The starting design was a nanobody that had no well-defined position on its target, the ribosome maturation factor RimM from Ectothiorhodospiraceae. All structures and binding effects described here were computed, and none was measured.

Target sequence: MIVQQTIRYPSPVLRRRGFSRKAMMDTDKDALKIPKKLIPVKIWVHPDGLVMGEVGEIFVHLQSYHQQGEEEPVEVMNNTDAFLAMRSRTSGELRFYNKHAVVRLEHEVSPNWEEPEFITRLGARLYLMDGSLLQGTIREILPPESSRLYDYINIFENRFIRLFLSDQVVTLVNKAYIVRAAEWRQLPPT

Starting nanobody: QVQLVESGGGLVQAGGSLRLSCAASGFLGRINSMHWYRQAPGKEREWVAAIFWSTGSTHYADSVKGRFTISRDNAKNTVYLQMNSLKPEDTAVYYCNVYLYYRGARIGRYWGQGTQVTVSS

In silico complex, binder last:
């Protein structure tokens, strides 16, 4: 882990963009000195990529502002940046996608993922604008008295919600493209 | 950057009381919930209690209901665990754990370094 290098002047440093350029320090280069890694993803972008999705990689910081782990893709998709940077695997090109146009993003569960002992698990079906159906589990820390799908999907500032398709695969779904959602259970409803 | 500082542990006789504190600092965003966990020697970590910031609701493991009370001080981003009627079985390292909302997402969790509670007979 290369936490220390960012400690000196990692924090880029909003001020630098607006206030001083003597350090342009090659500011773009310095921003890239914050430790990052590439996470393989598949992304569906309205309208161009809805059928096949596009395979590529996104950047996550090895050091979350949380300091006890790596940044997760859901943090990236829900942060205040309007655009997502992704390296296309097919062309090698770095692309910037407007997050409003990203329908969903699928990635593997991190090997470092540790499921909280106190967690709500909900089966959910998400019906998307393109007619597709996503089915999986929501695994989030919710107050037990407010732990229904309705409660989670209406907790709101998040553009993207996290749906586990399996123990190995998770998809982040843009709520703007969900037509309807329903709780789902394997067992007959009571 | 996120720091959790537990305090209040110590040695106490069975039947006694202790009050643990955990202060969270160094984060952006808002607290989703704070939790207490414990780990006794040779055992797996177990969940003890939780308090949710949005509702103020509190929740407890069956083993501590009626004896332990979790509470919070919102202005200080601090959670407390009042432990009464302590038993030797409560001997453990107690860990504070926080889940945060950050950038509109409920993400990750953070752990403190723990505080030792020892209950002698």

Numbering runs sequentially along each chain and follows no antibody scheme. Each round made replacements in the baseline, the best binder up to that point, and was judged against it.

## Round 1: position 59

The first replacement was H to S at position 59, in CDR2. Without a reliable starting pose, the histidine had no assignable partners. Engagement with the target was predicted to be about the same, so the baseline stayed. The serine lay against target F118, a contact that brought no evident advantage.

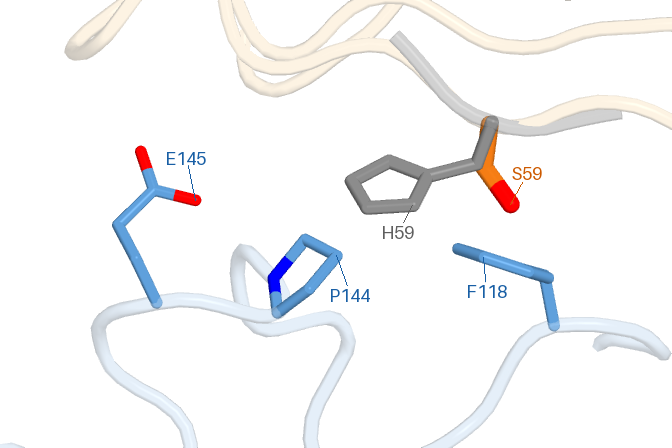
H to S at position 59 near target F118, P144 and E145, with the old side chain gray, the new one orange and target residues blue. Here and below, any dashes link polar atoms that lie close in one sampled model; the description keeps to bonds found in a majority of the models.

## Round 2: positions 28 and 107

Two aliphatic residues with unknown contacts became aromatic: L to W at position 28 in CDR1 and I to F at position 107 in CDR3. Predicted affinity was roughly level, and neither was retained. W28 rested on target T27, Y65 and H66, while F107 only grazed H66, so the extra bulk apparently added little.

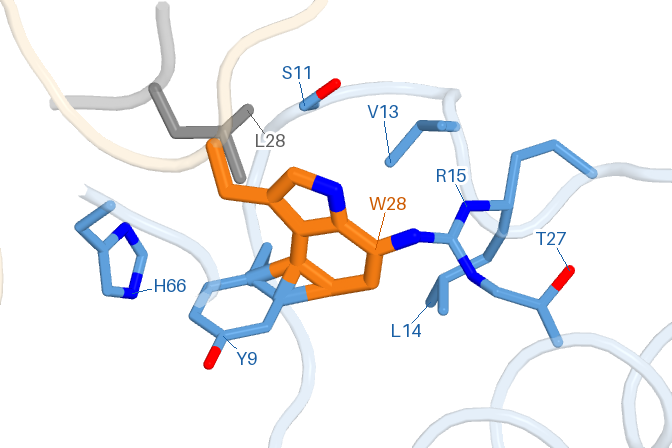
L to W at position 28, with target residues including T27 and H66.

## Round 3: position 99

Y to I at position 99 exchanged a CDR3 tyrosine, its partners undefined, for a branched hydrocarbon. This form was predicted to grip less tightly and was set aside. It found no settled pose either, so contacts could not show whether the ring or the hydroxyl was missed.

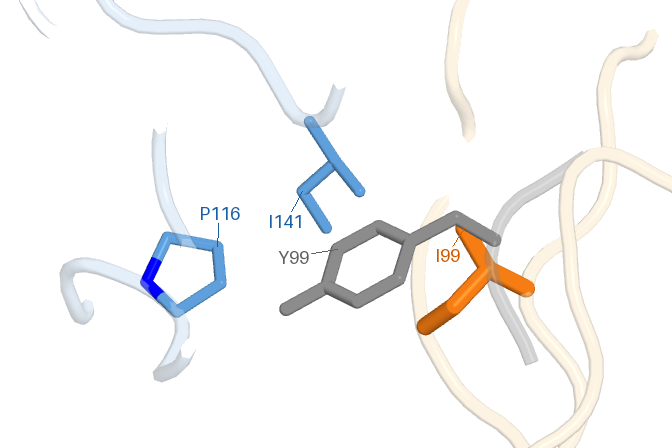
Y to I at position 99, with target P116 and I141.

## Round 4: positions 52 and 102

F to S at position 52 in CDR2 came with Y to F at position 102 in CDR3, neither old ring having a known site. The variant was dropped, with worse expected binding. Its placement remained uncertain, and the costs of removing a ring and a hydroxyl could not be separated.

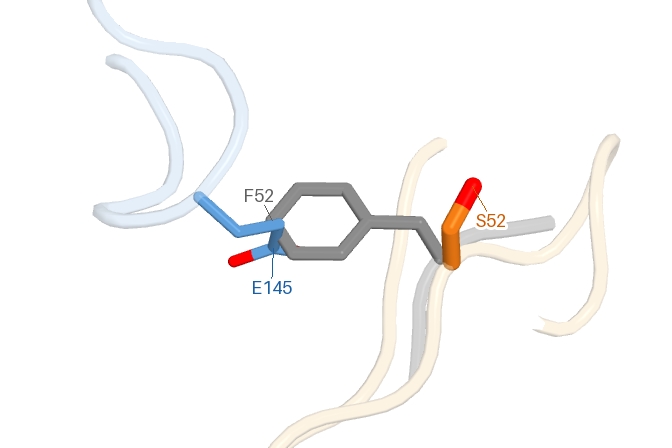
F to S at position 52 near target E145, with the old binder laid onto the new pose.

## Round 5: positions 107 and 109

In the still unplaced CDR3, this round made I to Y at position 107 and R to W at position 109. Modelled engagement was impaired, and the baseline stood. Large aromatics can bury considerable surface, but these produced no dependable interface to interpret.

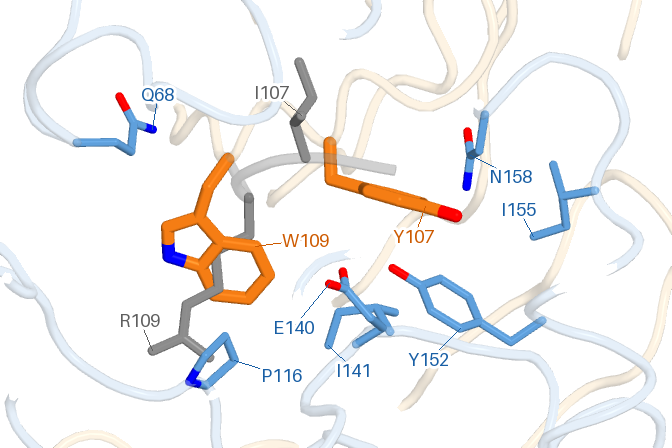
I to Y at position 107 and R to W at position 109, with target residues including Q68, P116 and I141.

## Round 6: positions 52 and 99

F to W at position 52 enlarged one ring and Y to A at position 99 removed another, both without known partners. The pair gave a predicted loss of affinity and was discarded. No clear pose emerged. Together with round 3, this suggested that Y99 was useful, although the tryptophan may also have cost something.

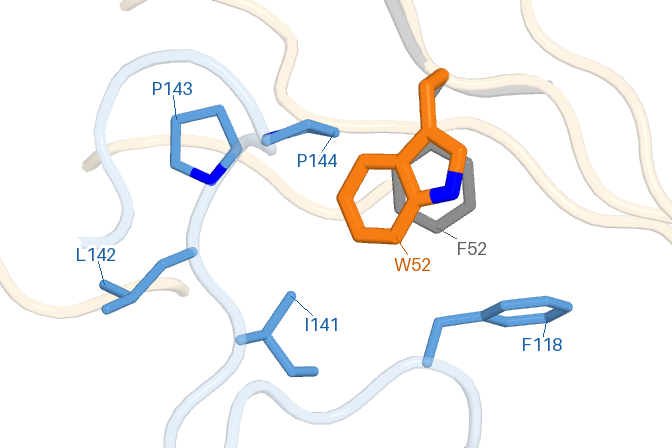
F to W at position 52 near target F118 and I141 to P144, with the old binder laid onto the new pose.

## Round 7: positions 57 and 103

S to Y at position 57 in CDR2 and R to L at position 103 in CDR3 added hydrophobic surface where the original contacts were unknown. The computed grip weakened, and neither replacement was kept. The binder again lacked a trustworthy orientation, leaving the loss unexplained.

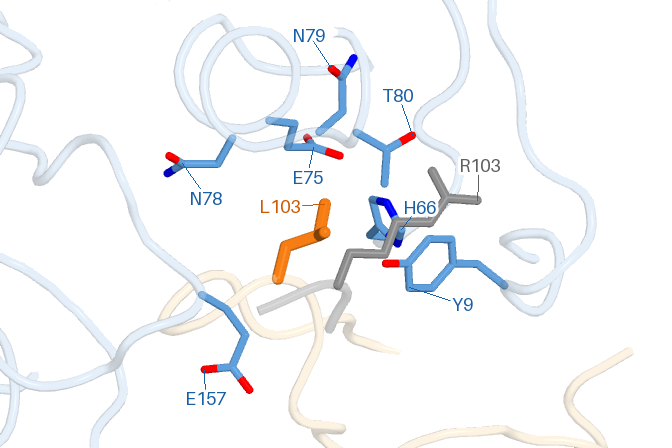
R to L at position 103, with target residues including E75, N78 and E157.

## Round 8: positions 106 and 108

Next came R to V at position 106 and G to K at position 108, two CDR3 sites with no assigned contacts. This variant was a keeper, predicted to bind better, and became the baseline.

The binder now had a defined pose, with V106 against target V74 and E75, and K108 along target Q67 and Q68. Valine plausibly suited the nonpolar V74, and replacing glycine may have restrained the loop, but this round could not divide the credit.

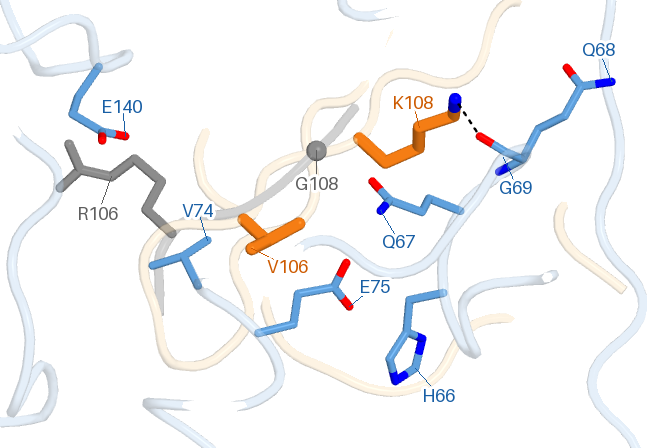
R to V at position 106 and G to K at position 108, with target residues including Q67, Q68, V74 and E75.

## Round 9: positions 52 and 103

This round combined F to M at position 52 with R to G at position 103. F52 had nestled against target F118, I141, L142, P143 and P144, whereas R103 only brushed target E75, N78, E157 and N158. Predicted engagement was severely impaired, and the pair was rejected. The defined pose vanished. Flexible methionine may have been a poor substitute for a ring on that hydrophobic patch, though glycine could also have loosened CDR3.

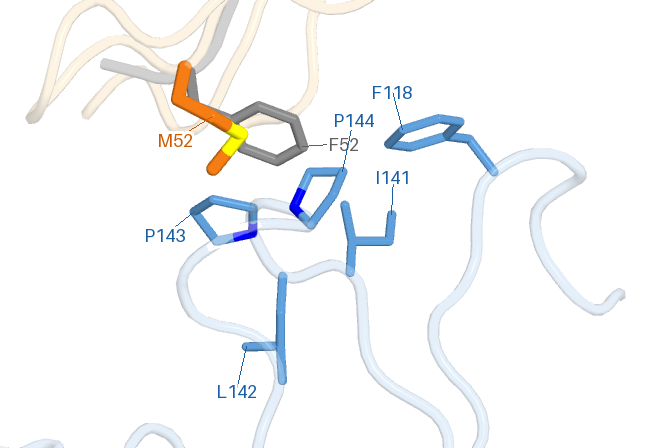
F to M at position 52 near target F118 and I141 to P144, with the variant laid onto the earlier pose.

## Round 10: positions 52 and 106

F to T at position 52 altered the ring on that same patch, while V to Y at position 106 altered the residue touching target V74 and E75. Computed affinity fell, so the baseline remained. The variant could not be placed reliably. Threonine may have covered too little surface, or tyrosine may have fitted poorly.

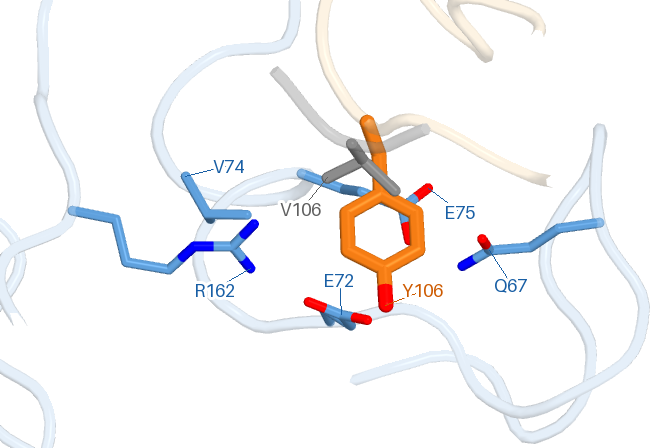
V to Y at position 106 near target V74, E75 and R162, with the variant laid onto the earlier pose.

## Round 11: positions 28 and 108

The replacements were L to I at position 28, which had touched target Y65, and K to R at position 108, which had lain along target Q67 and Q68. This form was predicted to grip about as tightly and was not adopted. The binder shifted, I28 made no persistent contact, and R108 formed a salt bridge with target E75. The gain and losses may have cancelled.

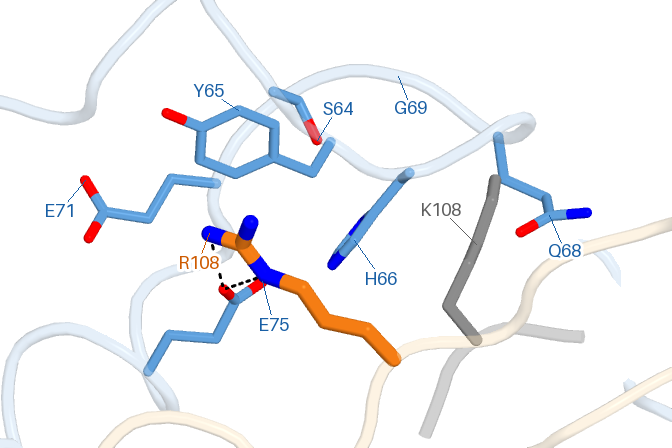
K to R at position 108, with target residues including Y65, Q68 and E75.

## Round 12: positions 104 and 110

In CDR3, G to Q at position 104 accompanied Y to Q at position 110. The glycine backbone had hydrogen bonded to target N158, and the tyrosine had leaned on target H66. There was no clear predicted gain or loss, and the baseline held. Q104 touched target E157 and hydrogen bonded to the backbone of E157 and N158, while Q110 met target Q68. Such bonds replace ones to water, which may explain the lack of benefit.

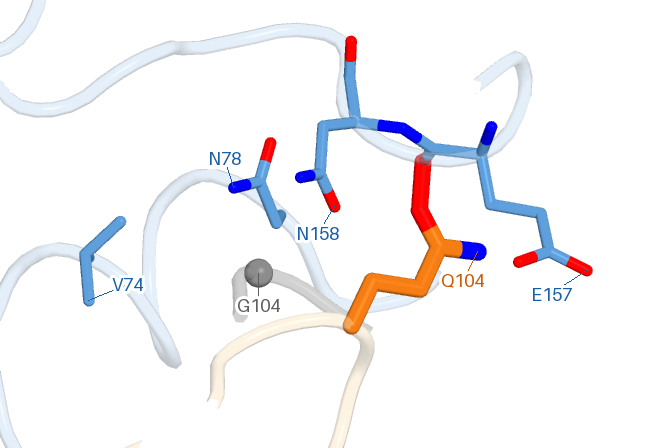
G to Q at position 104, with target V74, N78, E157 and N158.

## Round 13: position 106

V to K at position 106 put a positive charge where valine had touched target V74 and E75. Engagement was expected to suffer, and valine stayed. The pose became uncertain despite the nearby acid. Since the original arginine also went with an unsettled binder, this site seemed to prefer a nonpolar side chain to a long, charged one.

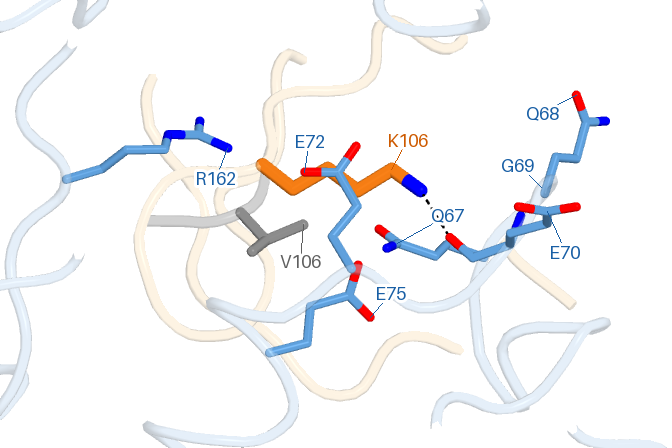
V to K at position 106, with target residues including E72, E75 and R162.

## Round 14: position 29

G to D at position 29 changed a CDR1 residue that had no lasting contact with the target. The predicted gain in affinity was large, making this the new baseline.

D29 lay against target Y65 and hydrogen bonded through its backbone to target H66. The pose shifted, bringing binder Y102 onto target E75, N78 and N79, while binder T55 lost its hydrogen bond to target E145. With no salt bridge from the aspartate, the benefit probably came from shaping CDR1 and reseating the binder.

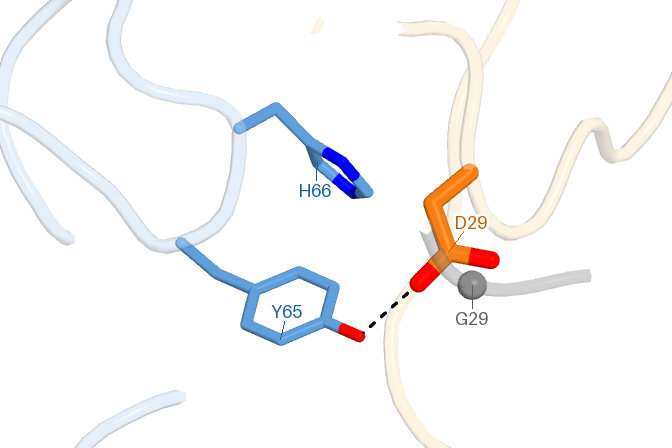
G to D at position 29, with target Y65 and H66.

## Round 15: positions 108 and 109

K to N at position 108 was paired with R to Q at position 109. K108 had by now touched target G69 and hydrogen bonded to the E70 backbone, and R109 had made a salt bridge with target E117. This form gripped more tightly in the prediction, and both replacements entered the baseline.

N108 rested on target Q67 and hydrogen bonded to it, and Q109 bonded to the backbone of target E114. Binder L100 also reached Q67, while binder Y99 settled onto target F118 and bonded to its backbone. The shorter, neutral pair seemingly let CDR3 seat better as a whole.

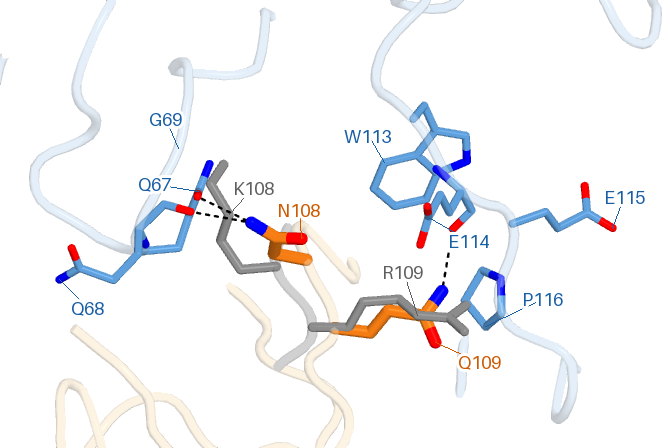
K to N at position 108 and R to Q at position 109, with target residues including Q67 and E114.

## Round 16: position 106

V to F at position 106 enlarged a residue that now sat against target W113, P116, E140 and I141, its backbone hydrogen bonded to target E140 and R162. Predicted binding was essentially unchanged, so valine was retained. Phenylalanine preserved the backbone bonds and the packing, except against E140. The site apparently tolerated a larger hydrophobe without rewarding it.

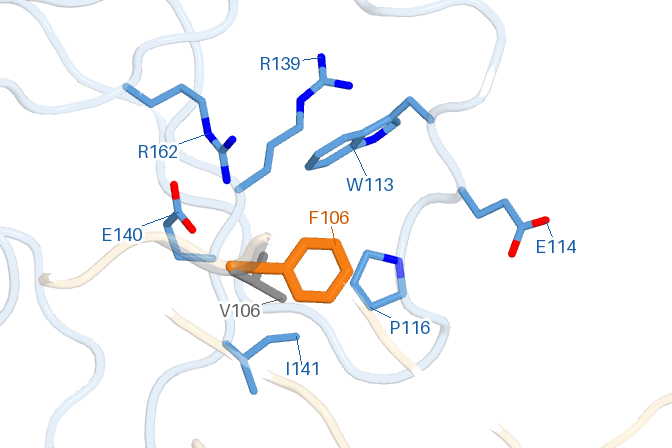
V to F at position 106, with target residues including W113, P116, E140, I141 and R162.

## Round 17: positions 103 and 105

R to G at position 103 came with A to I at position 105, also in CDR3. R103 had lain against target N78 and E157 and hydrogen bonded to the N78 backbone, while A105 had touched target V74. Modelled engagement was impaired, and the pair was dropped.

G103 kept only the position's backbone bond to target N158. I105 reached target V74, E140, F156, I161 and R162, and binder Q1 and F27 gained contacts with target Q68 and H66, respectively. These additions may not have repaid the loss of arginine, or isoleucine may have crowded the site.

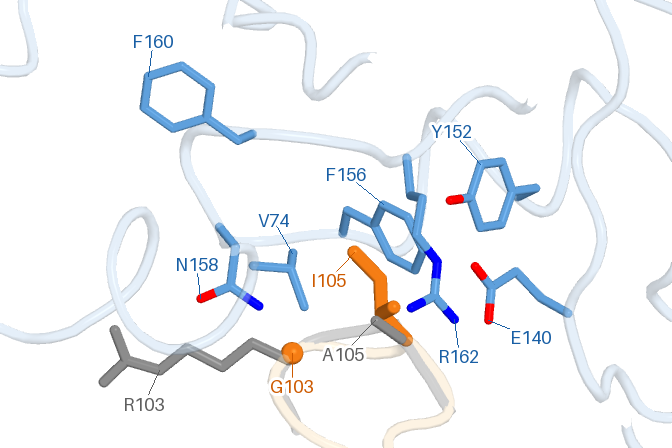
R to G at position 103 and A to I at position 105, with target residues including V74, F156 and N158.

## Round 18: positions 107 and 108

The replacements were I to R at position 107 and N to R at position 108. I107 had fitted against target H66, Q67 and E75, and N108 had hydrogen bonded to Q67. Predicted affinity fell sharply, and the baseline stood.

R107 formed a salt bridge with target E75 and bonded to the E70 backbone, while R108 bonded to the backbone of target Q68. Binder T55 regained target E145, and binder R103 reached target N79. However, binder Y37 and Y99 lost their hydrogen bonds to the backbone of target F118, and Y37 left target E117. The arginines probably gained their partners at the expense of that anchorage.

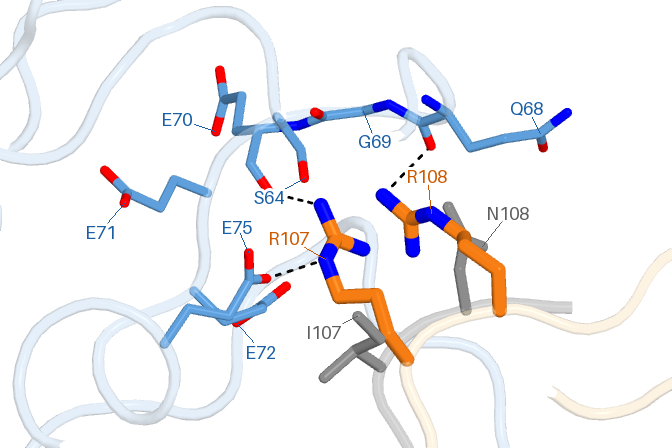
I to R at position 107 and N to R at position 108, with target residues including Q68, E70 and E75.

## The best design and what the target favored

The best design was the round 15 variant, predicted to bind far better than the start and with a confidently modelled interface. It carried G to D at position 29, R to V at position 106, G to N at position 108 and R to Q at position 109.

Final nanobody: QVQLVESGGGLVQAGGSLRLSCAASGFLDRINSMHWYRQAPGKEREWVAAIFWSTGSTHYADSVKGRFTISRDNAKNTVYLQMNSLKPEDTAVYYCNVYLYYRGAVINQYWGQGTQVTVSS

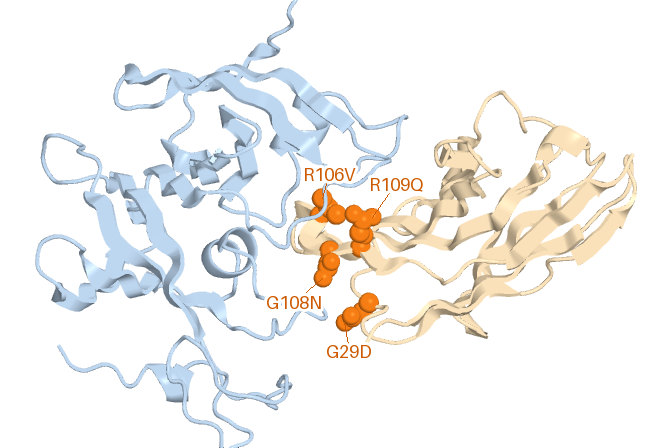
The final complex, with the target pale blue, the binder pale orange and side chains that differ from the start as orange spheres.

The predictions favored covering the target's hydrophobic surface at P116, F118 and I141 to P144 with aromatics, notably binder F52 and Y99. The binder's framework helped, with Y37 and W47 at target F118 and R45 in a salt bridge with target E117. Binder position 106 suited a nonpolar residue, valine being sufficient, with its backbone bonded to target E140 and R162.

On the more polar surface, the models favored binder Y102 and I107 against target H66 and E75, R103 beside target N78, and the neutral amides N108 and Q109 as a pair. Aspartate at binder position 29 was strongly preferred to glycine, perhaps for loop shape, since it was not among the final contacts.

The predictions disfavored lysine at 106, paired arginines at 107 and 108, and removal of Y99. Variants replacing binder F52 or R103 also fared worse, though always alongside another replacement. New salt bridges to target E75 brought no net predicted benefit, and the favored binder kept its hydrophobic packing and its hydrogen bonds to the target backbone.